Client: The target is an SCP2 sterol-binding domain-containing protein from Actinomycetes, possibly just one domain of it: MGESKPVFGTLGFYVAMAEALNADPEWAERGKALEATMIYAYGEPINRYFYMRFEGGKVYDVTELSSLEERAAQFVVSGTGESWRAVMQKEVKPATAMATGKLKVKGKQTYLLKNMGAFTRILDVMTSLDPVYE

The starting binder is a nanobody: QVQLVETGGGLVQPGGSLRLSCTASGFDFKDYTTTWYRQAPGKQRELVAVIQSSGGQPNYTDSVRGRFTISRDNTKNMVYLQMNSLKPEDTAVYYCNVFGSPSWGQGTQVTVSS

Predicted starting complex, target first:
Amino acid sequence: MGESKPVFGTLGFYVAMAEALNADPEWAERGKALEATMIYAYGEPINRYFYMRFEGGKVYDVTELSSLEERAAQFVVSGTGESWRAVMQKEVKPATAMATGKLKVKGKQTYLLKNMGAFTRILDVMTSLDPVYE
Amino acid sequence: QVQLVETGGGLVQPGGSLRLSCTASGFDFKDYTTTWYRQAPGKQRELVAVIQSSGGQPNYTDSVRGRFTISRDNTKNMVYLQMNSLKPEDTAVYYCNVFGSPSWGQGTQVTVSS
């Protein structure tokens, strides 16, 4: 088996997430109407920003940005490194993290609510990757 | 059915250069981010480089930044990895990949040895 677990808070994690989503039949169904660009922003102490492009139940692009200003996205999900770690280690559910402000979502709220099932599945797949921590 | 083919590997001396190529059948690269990974004997596969569908803003792991260049030619459905200033620690099998494909090619062996 040549595959490794991805490392938390890295570009390799988001590449692995894209691979998992594009192999996931539930995502293909839940995300089939979704067209969105997302930045996943990790605050202190990580300070890294990951961009993903979603369309038609697939992920088409993933890259890392040097700052939030480098590229516009329709949605930004942000939190501290600890907030992201707590979600990834399943100490708090993604929906709860968003509801309590541990993960903050910037973007058009009506579109987010209309597509909440797709956004929730993205986070469920993300947490299922079981990353290693360095 | 997606099939990926990596070519261009070989044996080189430290400081040498190689250019890897990746082509695919069964889909069109131009719509997707494409990646290069490598796997050394006894180690886990690691990400090397990422290039977006447009060809803009490539990203690299720190150990190859400044030495390797990922590029693409969408008219030929090809992705490349130019590897300069090669070091023994770059010895590995190199794989290209595209998001969501469970398929891996056979890879291409790069060996850097004096």

Consultant: Every structure and binding effect I describe is predicted rather than measured.

Client: I'd welcome your opinion on whether Asp31Arg, in CDR1 and numbering straight along the chain, pushes the binder's affinity up or down.

Consultant: The starting design has no reliable pose, so Asp31 has no contacts to describe. Predicted affinity goes up. Arg31 forms a salt bridge with the target's Glu55, and both hydrogen bonds to and rests against its Tyr60. A positive charge probably suits that acidic neighbor. This candidate becomes the template for further substitutions.

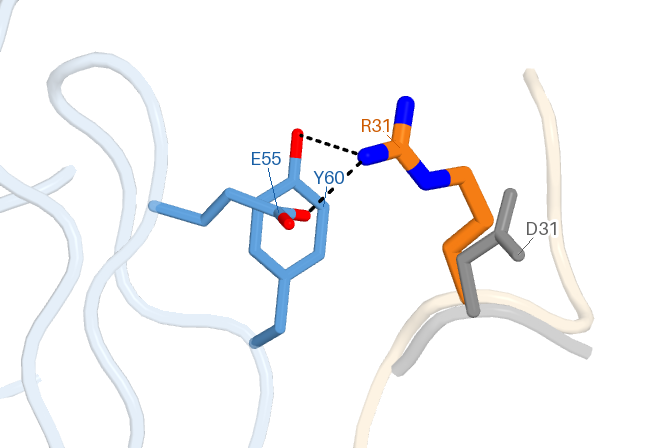
Asp31Arg near the target's Glu55 and Tyr60, with the old side chain gray, the new one orange and target residues blue. Here and below, any dashes link polar atoms that lie close in one sampled model; the text goes by what most predictions agree on, which may be fewer bonds.

Client: What would you expect from Thr33Arg in CDR1 together with Gln57Ile in CDR2?

Consultant: Thr33 pairs backbone to backbone with the target's Tyr60 and hydrogen bonds to Asp61 and Val62, while Gln57 bonds to the target's Thr63, Glu70 and Arg71. Expect much weaker binding, with no dependable pose. Arginine may crowd the strand, and isoleucine lacks a polar side chain, but I can't separate their effects here.

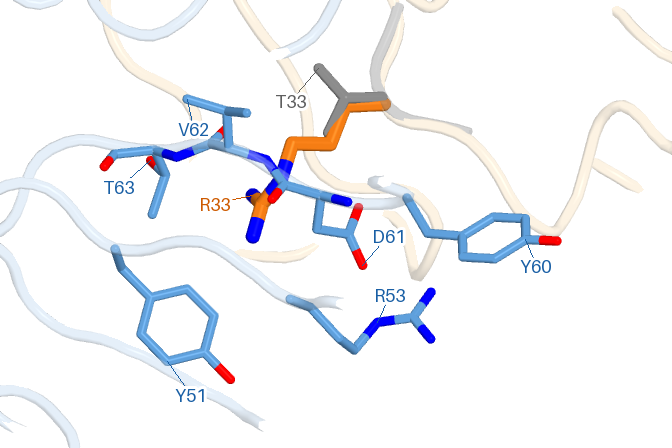
Thr33Arg, laid onto the earlier pose, beside target residues Tyr60 through Thr63.

Client: I'm worried Asn59Gln in CDR2 might wreck binding. Should I be?

Consultant: Asn59 touches the target's Leu11 and Glu64, hydrogen bonding to Thr63 and the Glu64 backbone. Yes, binding is predicted to worsen sharply, and the pose becomes uncertain. The extra methylene may misplace the amide, though that is a guess.

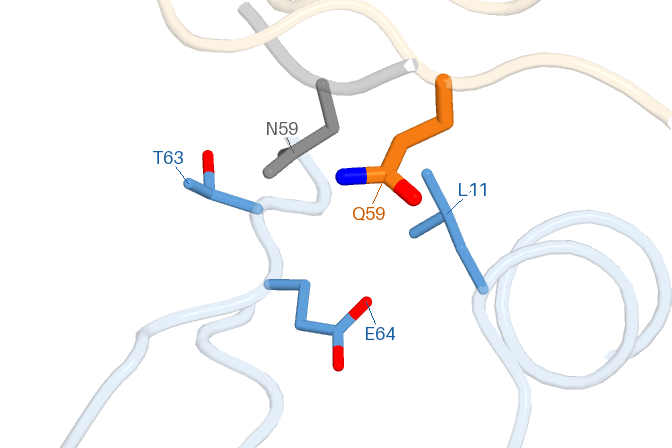
Asn59Gln with the target's Leu11, Thr63 and Glu64.

Client: Weaker or stronger: the binder with Phe99Leu in CDR3?

Consultant: Phe99 lies between a target helix, at Val15, Ala18 and Glu19, and a strand, at Val59, Tyr60 and Val62. Stronger, by prediction. Leu99 gives up Val15 and Glu19 but reaches Asp61, and the binder's Thr33 now nestles against the target's Val62. A smaller hydrophobic group may let the binder sit closer. Leu99 joins the template.

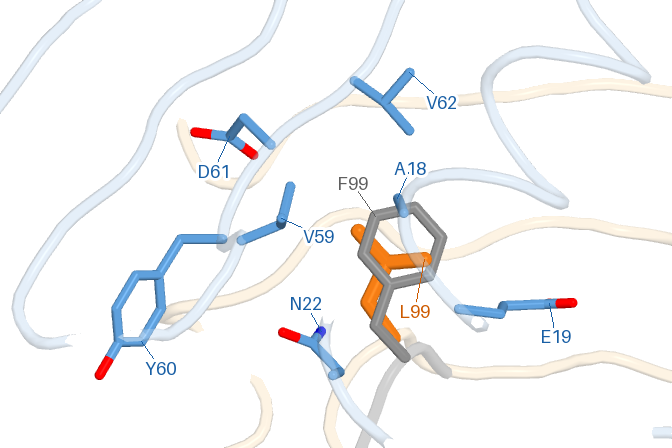
Phe99Leu among the target's Ala18, Glu19, Asn22 and Val59 through Val62.

Client: Would Leu99Ile disrupt binding?

Consultant: Leu99 contacts the target's Ala18 and Val59 through Val62. No, it enhances modelled binding. Ile99 keeps those partners, recovers Glu19 and adds a backbone hydrogen bond to the target's Asn22. Branching nearer the backbone seems to fit this groove better, so the template takes Ile99.

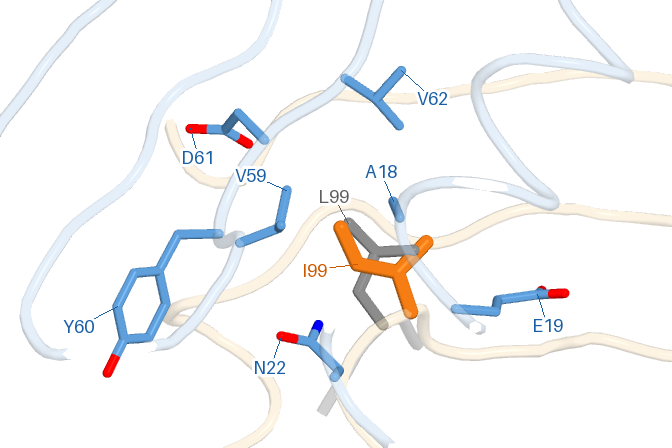
Leu99Ile with the target's Ala18, Glu19, Asn22 and Val59 through Val62.

Client: Does Ile99Tyr push affinity up or down?

Consultant: Ile99 bridges that target helix and strand. Predicted affinity goes far down, and no convincing pose remains. Since phenylalanine also trails the aliphatic residues, I suspect the ring is too bulky, with the hydroxyl an added burden.

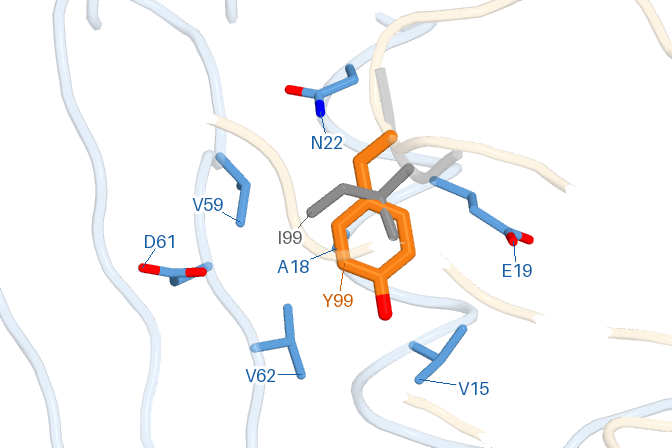
Ile99Tyr near the target's Val15, Ala18, Glu19, Asn22, Val59 and Val62.

Client: What would you expect from Arg31Asn?

Consultant: In this template, Arg31 leans on and hydrogen bonds to the target's Tyr60, without the Glu55 salt bridge. Expect far weaker binding and no trustworthy pose. Asparagine may be too short to replace arginine's interactions with Tyr60.

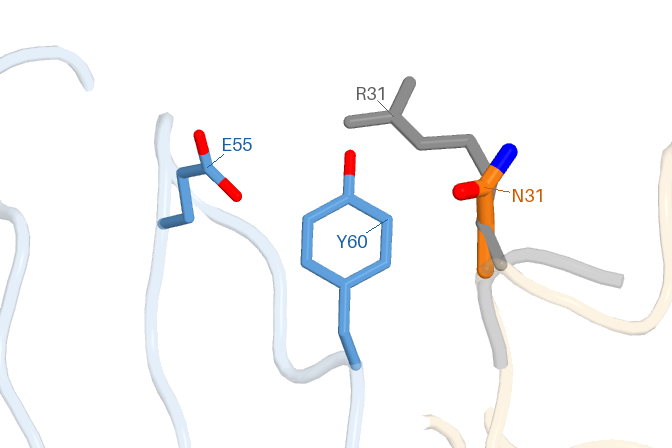
Arg31Asn, laid onto the earlier pose, near the target's Glu55 and Tyr60.

Client: Should I worry about Ser53Ala in CDR2 combined with Ile99Leu?

Consultant: The binder's Ser53 hydrogen bonds to the target's Arg53 and Asp61, and Ile99 fills the groove. Yes, binding is predicted to worsen greatly. Ala53 keeps only a backbone bond to Asp61, while Leu99 loses the target's Asn22, Asp61 and Val62. Leucine already trails isoleucine, so the missing hydroxyl can't take all the blame.

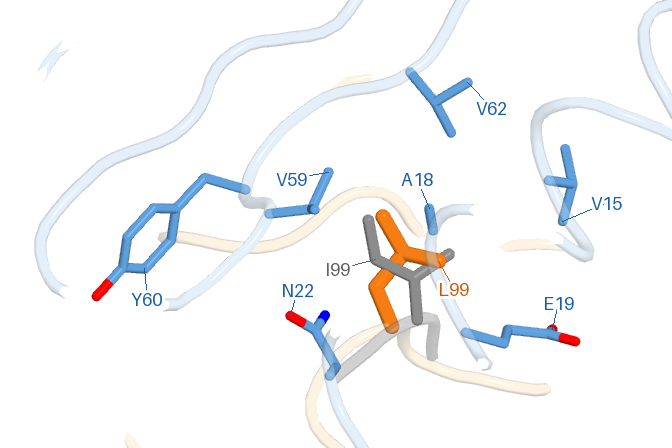
Ile99Leu with the target's Ala18, Glu19, Asn22, Val59, Tyr60 and Val62.

Client: Weaker or stronger with Asn59His?

Consultant: Asn59 still touches the target's Leu11 and bonds to Thr63 and the Glu64 backbone. Much weaker, in the prediction. His59 preserves all of that, so its own contacts don't explain the drop. Elsewhere, the binder's Thr33, Gln52 and Asn97 lose interactions with the target's Val62, Asp61 and Glu19, respectively, which may reflect a shifted fit.

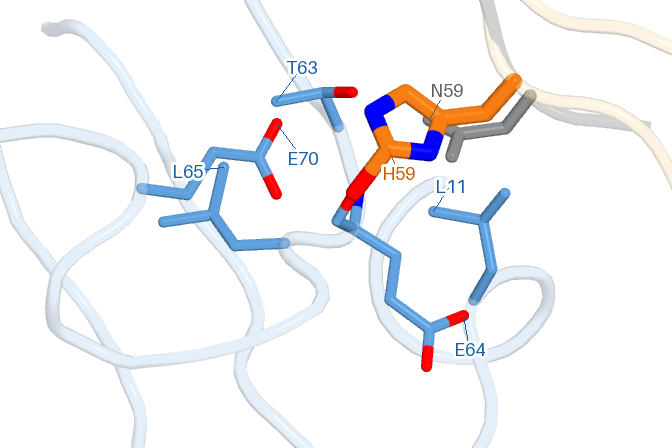
Asn59His beside the target's Leu11, Thr63, Glu64 and Glu70.

Client: Would Gln52Met in CDR2 plus Gly100Ala in CDR3 disrupt binding?

Consultant: Gln52 rests on the target's Asp61 and Thr63 and hydrogen bonds to Arg71; Gly100 only grazes the target's Asn22. No, predicted binding improves. Met52 lies across Tyr51, Asp61, Thr63 and Arg71, and the binder's Gln57 now bonds to Arg71. Ala100 remains peripheral. Methionine's flexible, nonpolar chain may cover this surface better, but alanine could also steady the loop. Both enter the template, with neither tested alone.

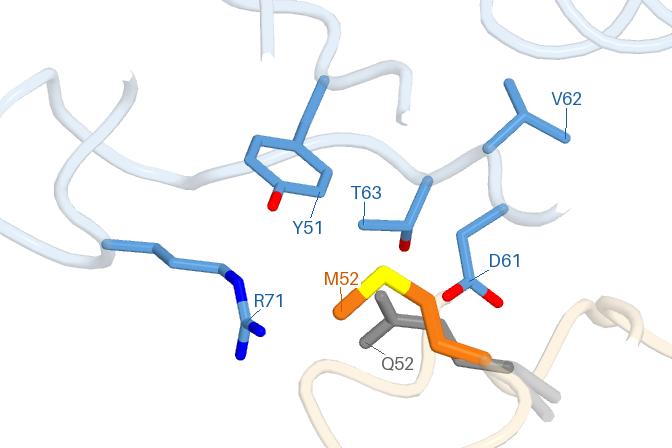
Gln52Met among the target's Tyr51, Asp61, Thr63 and Arg71.

Client: What's your opinion on Tyr32Lys in CDR1: affinity up or down?

Consultant: Tyr32 lies against the target's Tyr60. Down, as computed. Lys32 still touches Tyr60, but the binder's Arg31 trades its hydrogen bond there for the Glu55 salt bridge, and Ile99 loses the target's Ala18 and Asn22. The aromatic ring probably helps hold its neighbors in place.

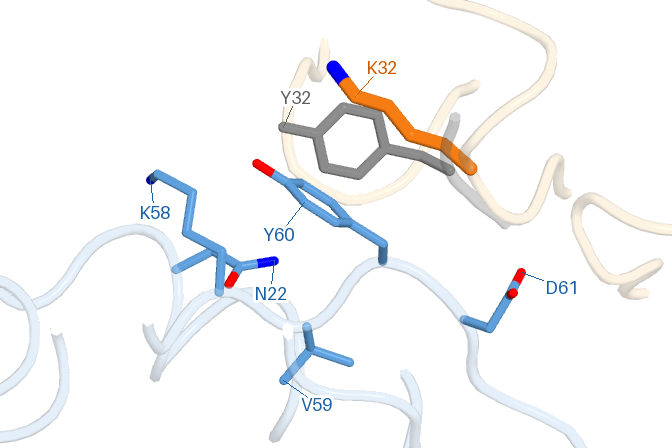
Tyr32Lys near the target's Asn22, Lys58, Val59 and Tyr60.

Client: What would you expect from Tyr32Asp with Ile99Ser?

Consultant: Tyr32 covers the target's Tyr60, and Ile99 occupies the adjacent groove. Expect much weaker binding, with no credible pose. Both substitutions replace packing surface with small polar groups, and either could be responsible.

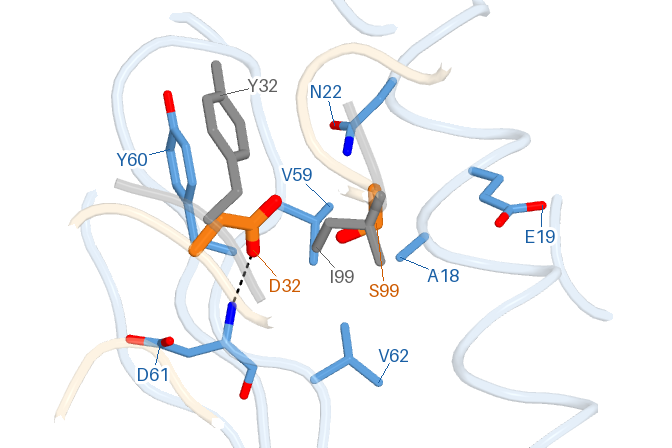
Ile99Ser and Tyr32Asp near the target's Ala18, Asn22 and Val59 through Val62.

Client: I'm worried about Arg31Phe paired with Asn59Thr. Should I be?

Consultant: Arg31 engages the target's Tyr60, and Asn59 now bonds only to the Glu64 backbone. Yes, predicted binding falls steeply. Phe31 touches Tyr60 without a hydrogen bond, and Thr59 exchanges Glu64 for the target's Leu11 and Thr63. Either lost bond might matter.

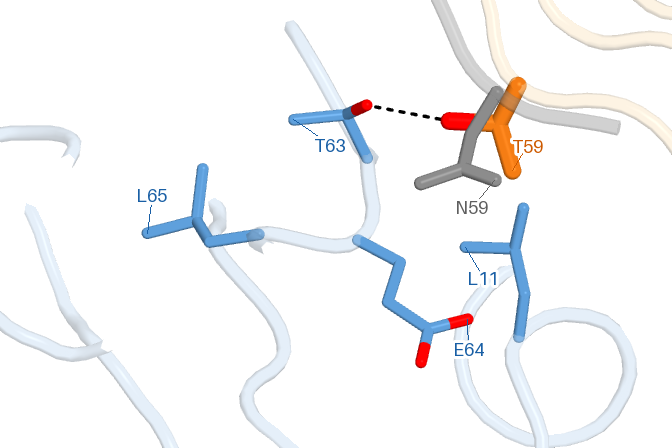
Asn59Thr with the target's Leu11, Thr63, Glu64 and Leu65.

Client: Weaker or stronger with Asn59Arg?

Consultant: Asn59 has that bond to the target's Glu64 backbone. Neither: predicted binding is about the same. Arg59 retains the bond, touches Leu11 and forms a salt bridge with Glu70, while the binder's Val50 loses the target's Thr63. Gains and losses may cancel, and size alone evidently doesn't govern this position. The template keeps Asn59.

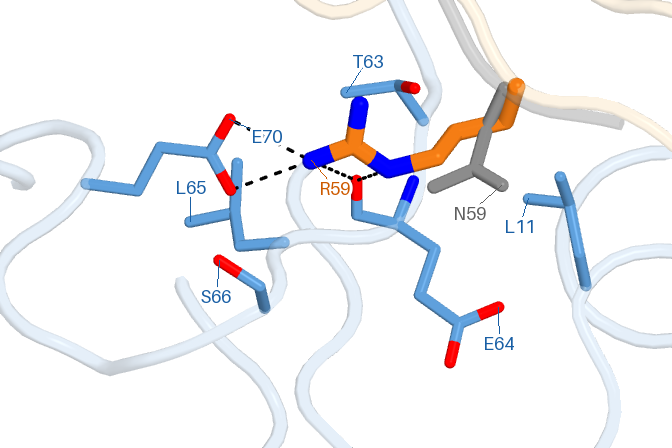
Asn59Arg near the target's Leu11, Thr63, Glu64 and Glu70.

Client: Would Thr33Arg on its own disrupt binding?

Consultant: Thr33 pairs with the target's Tyr60 backbone and both bonds to and presses against Asp61 and Val62. Yes, modelled binding is severely disrupted, leaving no reliable pose. This substitution suffices without Gln57Ile, probably because a long side chain can't fit where the backbones approach so closely.

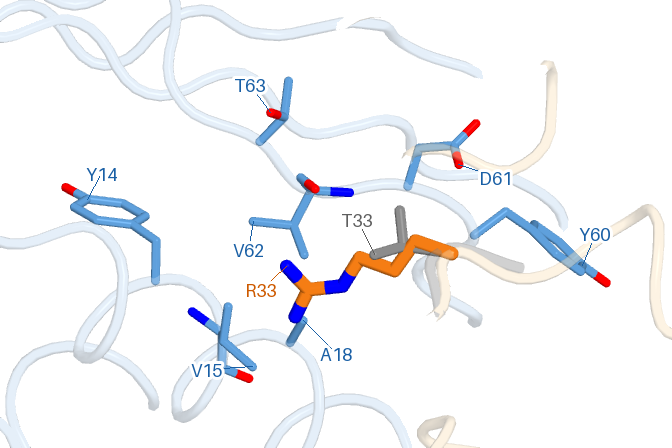
Thr33Arg, laid onto the earlier pose, near the target's Val15, Ala18 and Tyr60 through Thr63.

Client: Do Arg31Asp and Ile99Leu together push affinity up or down?

Consultant: Arg31 bonds to the target's Tyr60, and Ile99 spans helix and strand. Down, by prediction. Asp31 touches Tyr60 but loses the hydrogen bond, and Leu99 loses the target's Glu19. Each undoes an earlier gain, so both may contribute.

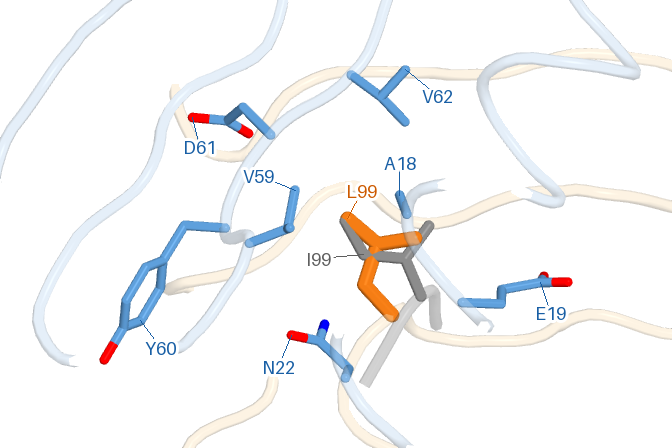
Ile99Leu with the target's Ala18, Glu19, Asn22 and Val59 through Val62.

Client: Which candidate is best overall?

Consultant: The template carrying Asp31Arg, Gln52Met, Phe99Ile and Gly100Ala. It has a confidently modelled interface and is predicted to bind far better than the start: QVQLVETGGGLVQPGGSLRLSCTASGFDFKRYTTTWYRQAPGKQRELVAVIMSSGGQPNYTDSVRGRFTISRDNTKNMVYLQMNSLKPEDTAVYYCNVIASPSWGQGTQVTVSS

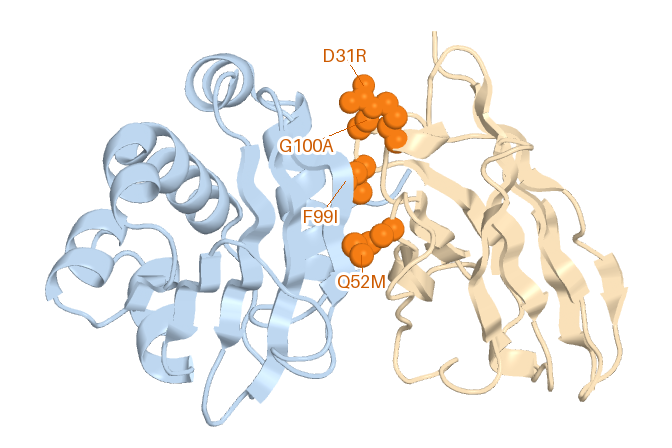
The final complex, target pale blue and binder pale orange, with side chains that differ from the start as orange spheres.

Client: So what does this target want from a binder?

Consultant: The predictions favor a close fit along the target's strand from Val59 to Glu64. On the binder, that means compact, hydrogen-bonding Thr33 against the strand, with Arg31 and aromatic Tyr32 on the target's Tyr60. Binder position 99 prefers a medium, branched hydrophobic side chain, isoleucine above leucine, between strand and helix.

In CDR2, the favored design has flexible Met52, which arrives with Ala100, and polar Ser53 and Gln57, though none is tested alone. Position 59 takes asparagine or arginine, which both bond to the target's Glu64 backbone, but that bond doesn't rescue histidine.

The predictions argue against arginine at binder position 33, aromatics at 99, short polar residues at 31, lysine at 32, and glutamine or histidine at 59. An added salt bridge doesn't by itself promise better predicted binding.